User: Which surface does this nanobody cover on its target, the molybdopterin synthase sulfur carrier subunit from Bacteroidota?

Target: MKINILAFGIAREIMGKQEFTLDIPSQSKVQDLLMMLENQFPKFKDLASKTIALNEEYVKMDREINPNDEIAIIPPVSGG

Starting nanobody: EVQLVESGGGLVQAGGSLRLSCVASGITRGPKKQAWYRQPPGNERDWVATIYLDYGEYADSVKGRFTVSRDNAKNTLYLQMNSLEPEDTATYYCWDRRNEIWGQGTLVTVSS

Predicted complex (target, then binder):
């Protein structure tokens, strides 16, 4: 299924773009997506525990992803 | 309809500070991703800062000097600009991703 990725900060730098589409298995959860991204981008591993928003709402790792969902990857705010 | 109105621009000496405001009016669906851009005289519009939910992100040229924030109760986006330099002279625009609209711009002039 097709999904939209919105990446910020270091996540954008690691993946090379801020917005793009990705094809993932149907019935994937947020945690499954993060594992896939860690495999494709080894440096992404540090972001797996970071904040995820789905369709402009903060979500947990067990949230189910639907076709055409927007997944925003938000790195932690550094101190100041 | 939704409109964005910038204010707070003006003339300031180098090293000074300004705070820009962008007020959203009309029926909104709640601002989630908004940004500040600037257009220096005779140049293209450049990205300055983005706010997404509670996360702020900045262009390298303004990082550490500018802070983007939002007051959801007032539907207002802010840009706090400190340690201003002549290179910061530009018309500053706010942008809202959900409604895909721009404000009219507010001019900031930084003199040495």
């Amino acid at each position: 299924m097709k999904i939209n990725i919105l990446a910020f900060g270091i996540a954008r730098e690691i993946m090379g773009k801020q917005e793009f589409t990705l094809d993932i298995p149907s019935q994937s959860k947020v945690q499954d997506l993060l594992m896939m991204l860690e495999n494709q981008f080894p440096k992404f591993k540090d972001l797996a525990s970071k904040t995820i928003a789905l369709n402009e709402e903060y979500v947990k790792m067990d949230r189910e992803i639907n076709p055409n969902d927007e997944i925003a990857i938000i790195p932690p705010v550094s101190g100041g | 309809e939704v409109q964005l109105v910038e204010s707070g621009g003006g003339l300031v000496q180098a090293g000074g500070s300004l705070r820009l405001s962008c007020v959203a009016s009309g029926i909104t669906r709640g601002p989630k991703k908004q940004a500040w851009y600037r257009q220096p005289p005779g140049n293209e519009r450049d990205w300055v800062a983005t706010i997404y939910l509670d996360y702020g992100e900045y262009a390298d040229s303004v990082k550490g000097r500018f802070t983007v924030s939002r007051d959801n109760a007032k539907n207002t986006l802010y840009l706090q600009m400190n340690s201003l330099e002549p290179e910061d002279t530009a018309t500053y625009y706010c942008w809202d991703r959900r409604n895909e609209i721009w404000g009219q711009g507010t001019l900031v002039t930084v003199s040495s």

Expert: It covers a hydrophobic patch formed by target strand residues L6, F8, A72 and I74, bordered by the target's acidic E19, E56 and E70 and its R12 and Y58. The binder's CDR2 lays Y52 and Y55 on the patch, while CDR1 and CDR3 meet the acidic rim.

All structures and outcomes here come from computational prediction rather than measurement. Numbering is sequential along each chain, not by an antibody scheme, and residues belong to the binder unless marked as the target's.

User: Label K32G with L53I as a gain, a loss or neutral for binding.

Expert: A predicted gain over the start, so both mutations carry forward. In CDR1, K32 rests against target E56, whereas glycine hydrogen-bonds to it through the backbone. In CDR2, I53 keeps leucine's contacts with target E56 and Y58. Elsewhere, target E70 trades a salt bridge with R97 for a hydrogen bond with Y52. Glycine's flexibility may help the loop settle, but neither mutation can be credited alone.

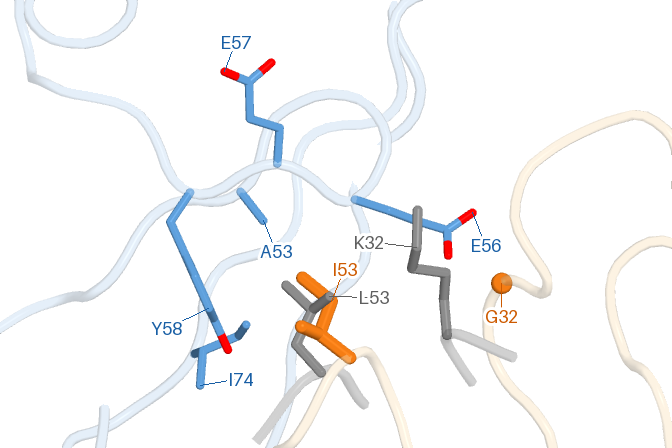
L53I and K32G near target E56, E57 and Y58, with old side chains gray, new ones orange and target residues blue. Here and below, any dashes link polar atoms that lie close in one sampled model; the discussion ignores those that don't recur across predictions.

User: How does P31S with Y52R compare with the best design so far?

Expert: Its predicted affinity falls far short. P31 only grazes target E56, but Y52 lies against target L6, F8, E56 and A72. The mutant has no reliable pose, so its contacts are unknown. A charged arginine plausibly suits this largely hydrophobic seat poorly.

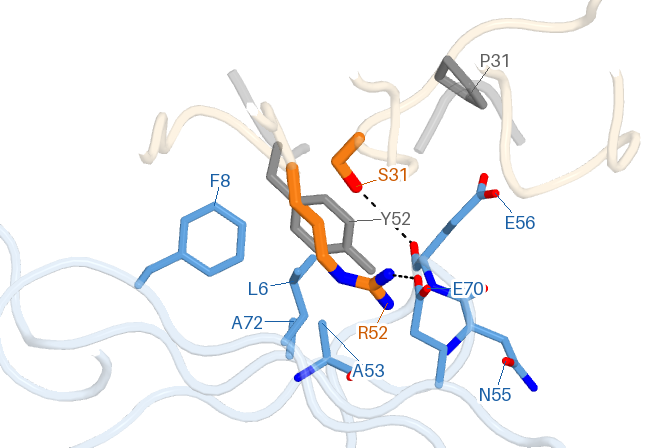
Y52R and P31S with target L6, F8, E56 and A72.

User: Is it correct that T50I with D54F outperforms the best design so far?

Expert: No, it is predicted to bind far worse. In CDR2, I50 makes fuller contact with target F8 than threonine does, but F54 loses aspartate's hydrogen bond to target Y58 and scarcely reaches that ring. The added hydrophobic bulk may be a poor exchange for a specific polar contact.

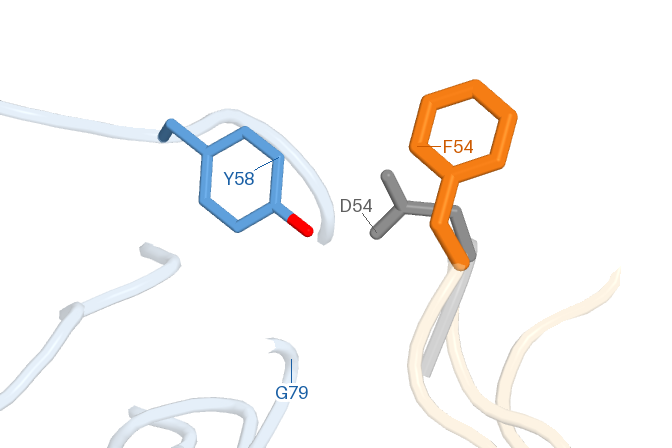
D54F beside target Y58 and G79.

User: What's Y52F with I53T likely to do to binding?

Expert: Diminish it, by the prediction. F52 keeps the ring's packing but lacks the hydroxyl that bonds to target E70. T53 retains isoleucine's neighbours and adds a hydrogen bond to target Y58. The cost could lie in the missing hydroxyl or in a smaller, more polar residue at 53.

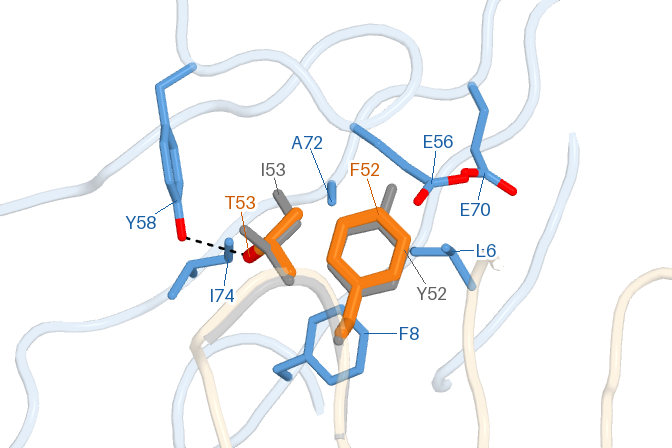
Y52F and I53T among target F8, E56, Y58 and E70.

User: Does G32D with E57D represent an improvement?

Expert: No, a predicted regression. D32 replaces glycine's backbone bond with a negative charge near target E56 and E70, which suggests repulsion. In CDR2, D57 preserves the contacts with target F8 and G9 and gains a salt bridge to target R12, making position 32 the likelier culprit.

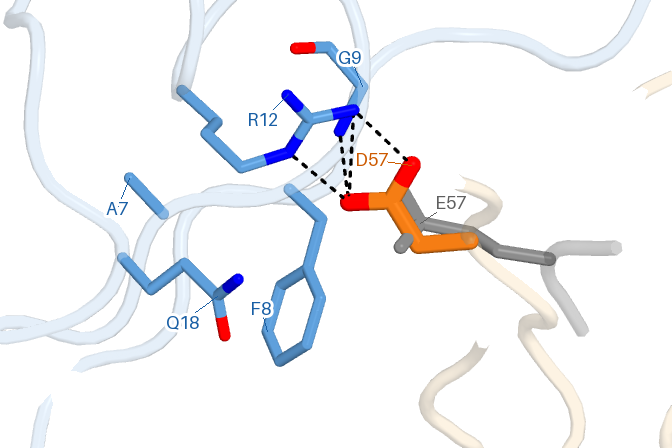
Binder E57D near target F8, G9 and R12.

User: If I53L and Y55A were made, would binding suffer?

Expert: Yes, predicted binding would suffer greatly. Y55 spans target F8, I74, P75 and V77, while alanine reaches only the first. L53 restores the starting residue and still meets target E56 and Y58. Uncovering so much hydrophobic surface at 55 probably accounts for much of the drop.

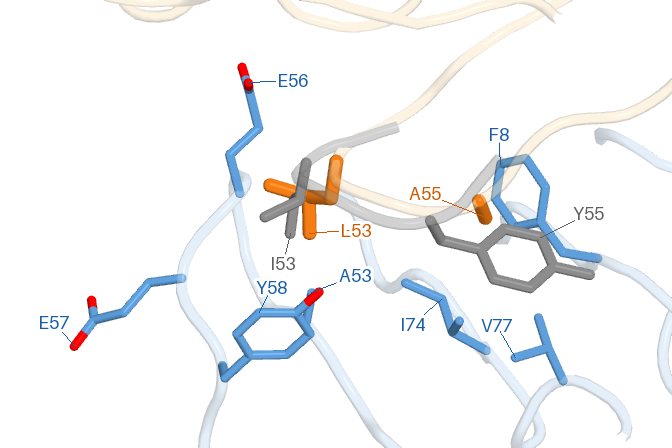
Y55A and I53L with target F8, Y58, I74 and V77.

User: Is P31N with K33L a gain, a loss or neutral?

Expert: A computed gain, and both CDR1 mutations are kept. Where proline only brushes target E56, N31 sits against it and hydrogen-bonds to its backbone. L33 gives up lysine's hydrogen bond to target Q18 and salt bridge to target E19, but touches target L6 as well as F8. G32 and Y52 lose their hydrogen bonds, while R97 regains target E70. Wider hydrophobic cover and the new bonds may together outweigh the losses.

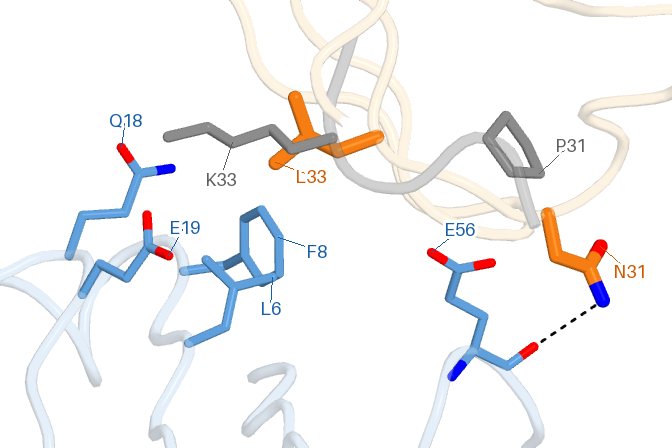
K33L and P31N near target L6, F8, E19 and E56.

User: How does L33F with I53V compare with this new best design?

Expert: It falls short in predicted affinity. F33 keeps leucine's contacts and extends to target Q18, while the shorter V53 loses touch with target E57. Either an awkward fit for the ring or thinner packing at 53 could be responsible.

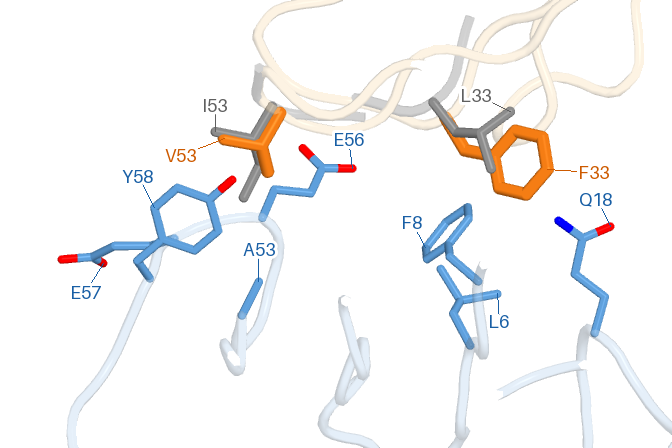
I53V and L33F with target L6, F8, Q18 and E57.

User: Is it correct that E57L with R97V outperforms the best design so far?

Expert: No, it underperforms by a wide margin in the prediction. L57 leans on target F8 but cannot reproduce glutamate's bond to the target G9 backbone or its salt bridge to target R12. In CDR3, V97 abandons arginine's salt bridges to target E19 and E70, and N31 also lets go of target E56. Removing complementary charges at two sites is the likely problem.

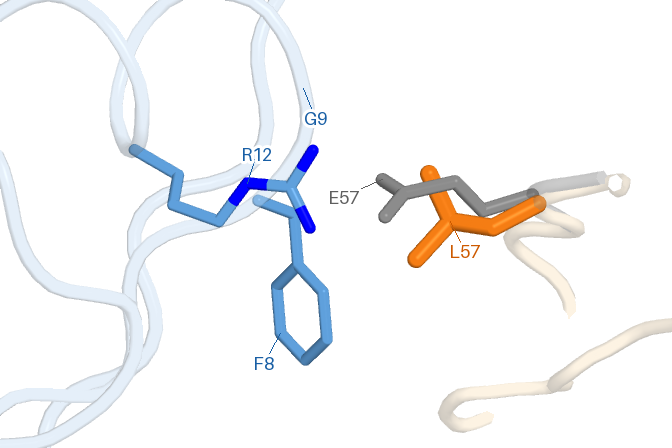
Binder E57L beside target F8, G9 and R12.

User: What's Q34M with E100D likely to do?

Expert: Likely nothing: predicted binding is about the same, and the mutations are not kept. Neither position 34 in CDR1 nor 100 in CDR3 holds a stable contact with the target, before or after, which may explain the tolerance.

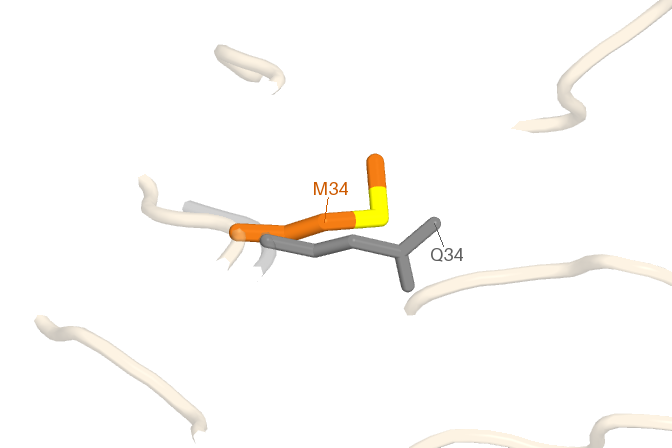
Q34M, with no target residue near enough to draw.

User: Is Y52M with Y55L an improvement?

Expert: No, a large predicted regression. The two tyrosines together cover target L6, F8, A72, I74 and P75, and the mutant cannot be placed with confidence. Methionine and leucine are hydrophobic too, so the patch may need the breadth and flatness of rings.

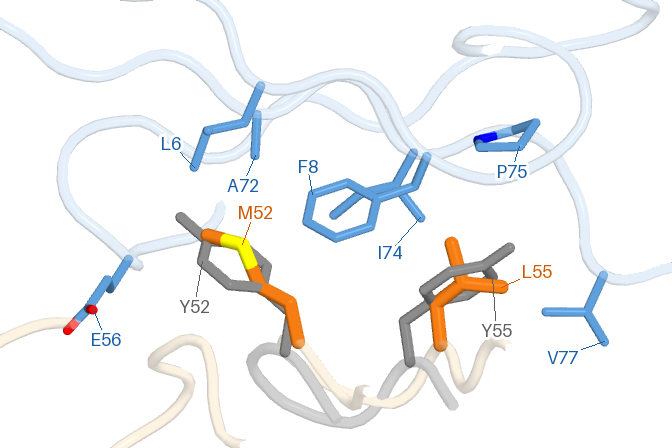
Y52M and Y55L with target L6, F8, I74 and P75.

User: Would binding suffer with Y55D and R97Y?

Expert: Yes, severely, according to the prediction, and no dependable pose emerges. The mutations remove a ring from target F8, I74 and P75 and a positive charge from target E19 and E70. Either loss could matter, and burying aspartate against hydrophobic residues is generally costly.

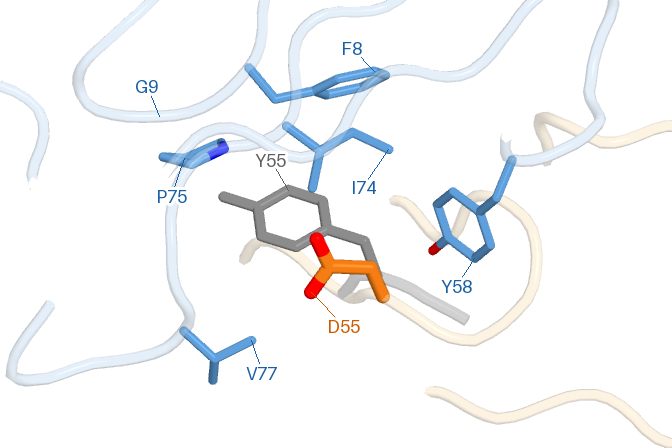
Y55D, laid onto the earlier design's pose, near target F8, I74 and P75.

User: Label G32L with T50P as a gain, a loss or neutral.

Expert: A large predicted loss. L32, like glycine in the best design so far, only skims target E56. P50 loses threonine's faint contact with target F8, and N31 packs less against target E56. These small changes do not explain the drop, though proline might distort the backbone leading into CDR2.

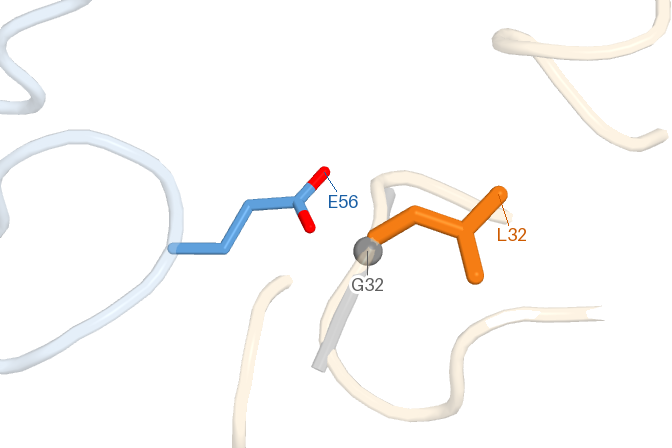
G32L beside target E56.

User: How does N31H with L33F compare with the best design so far?

Expert: Its modelled affinity is lower. N31 bonds to the backbone of target E56 and lies against that residue, whereas H31 bonds through its own backbone and loses the packing. F33 again adds contact with target Q18. Both designs with F33 fare worse, hinting that leucine fits better, but neither isolates it.

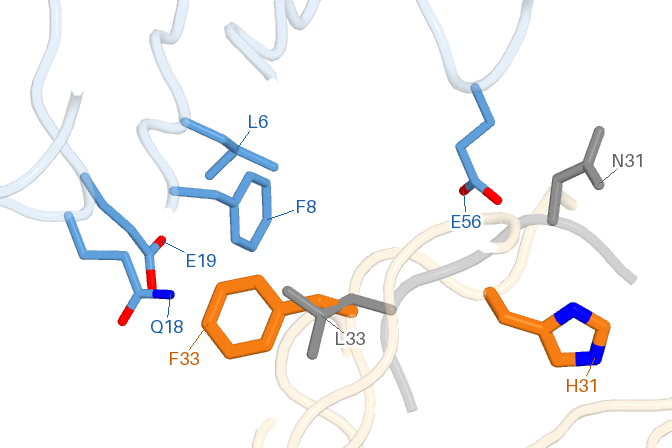
L33F and N31H near target L6, F8, Q18 and E56.

User: Is it correct that I53K with D54L outperforms the best design so far?

Expert: No, it is expected to bind far more weakly. K53 gains a bond to the target E56 backbone, but N31 loses its own, and isoleucine's contact with target E57 disappears. L54 forfeits the hydrogen bond and most of the contact with target Y58. As with D54F, this suggests that aspartate's polar contact matters.

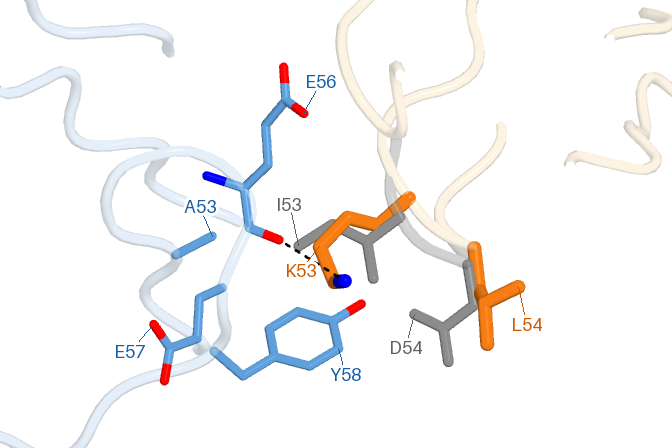
I53K and D54L with target E56, E57 and Y58.

User: What's G32P with Y55L likely to do?

Expert: Likely diminish predicted binding, and sharply. Position 32 stays marginal to target E56, while L55 keeps target F8 and I74 but misses P75. Leucine's shorter reach may hurt, as may a rigid proline in place of glycine.

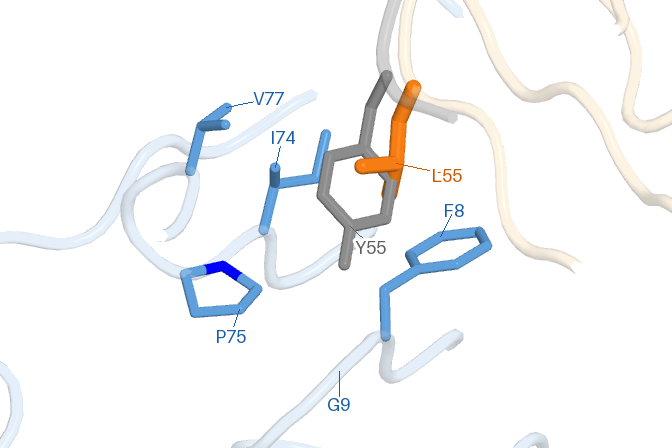
Y55L near target F8, I74 and P75.

User: Does G30K with R98N represent an improvement?

Expert: Yes, a predicted improvement, and both mutations carry forward. In CDR3, R98 hardly meets target E56 in the preceding best design, whereas the shorter N98 hydrogen-bonds to it. Position 30 in CDR1 has no lasting contact either way, but its neighbour R29 gains a salt bridge to target E56. K30 might help indirectly, though the two mutations' effects cannot be separated.

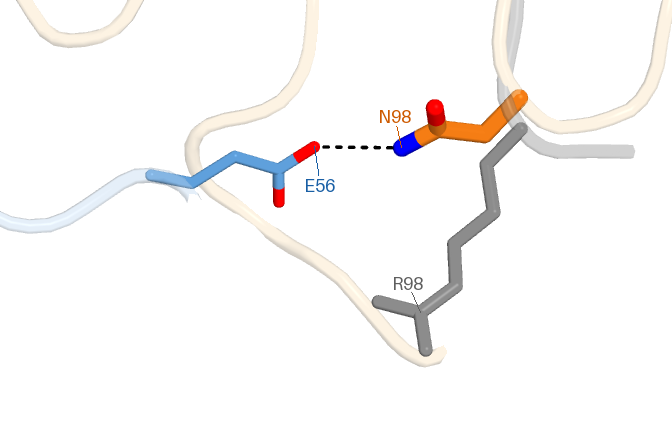
R98N beside target E56.

User: If I53V and E57Y were made on that design, would binding suffer?

Expert: Yes, modelled binding would suffer badly. V53 again loses contact with target E57. The binder's E57 touches target F8, bonds to the target G9 backbone and pairs with target R12, while tyrosine merely grazes that glycine. This points to a need for a carboxylate here.

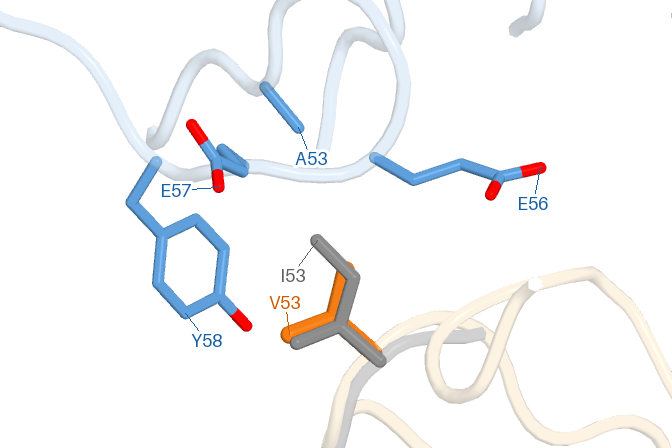
I53V near target E56, E57 and Y58.

User: Is Y52L with Y55F a gain, a loss or neutral?

Expert: A predicted loss. L52 retains only target F8 from tyrosine's broad footprint. F55 still covers target F8, I74 and V77 but loses P75. Reduced coverage of the patch is the probable cause.

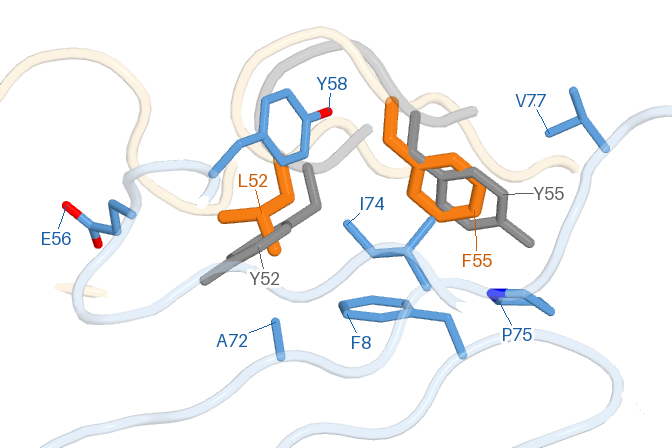
Y52L and Y55F among target F8, A72, I74 and P75.

User: Which design is best overall?

Expert: The one carrying G30K, P31N, K32G, K33L, L53I and R98N. It is predicted to bind far better than the start, with a confidently modelled interface.

Its sequence: EVQLVESGGGLVQAGGSLRLSCVASGITRKNGLQAWYRQPPGNERDWVATIYIDYGEYADSVKGRFTVSRDNAKNTLYLQMNSLEPEDTATYYCWDRNNEIWGQGTLVTVSS

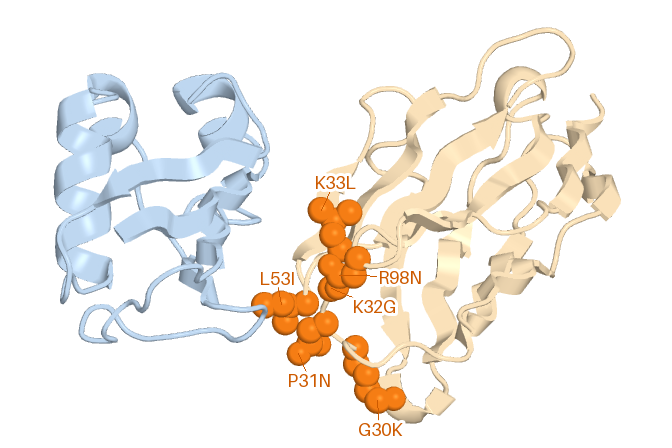
The final complex, with the target pale blue, the binder pale orange and side chains that differ from the start as orange spheres.

User: What does this target want from a binder?

Expert: The predictions favor broad aromatic cover of the hydrophobic patch around target F8, supplied by Y52 and Y55 and flanked by aliphatic L33 and I53. Around it they favor matched polar partners: D54 for target Y58, binder E57 for target G9 and R12, and R97 for target E19 and E70. Target E56 is served by the hydrogen-bond donors N31 and N98 and the positive R29, with a small, flexible G32 nearby.

Because the mutations come in pairs, these individual preferences are inferences. They argue against shrinking or charging the two tyrosines, putting hydrophobic residues at 54, 57 or 97, introducing proline at 32 or 50, and placing a negative charge beside the target's acidic rim.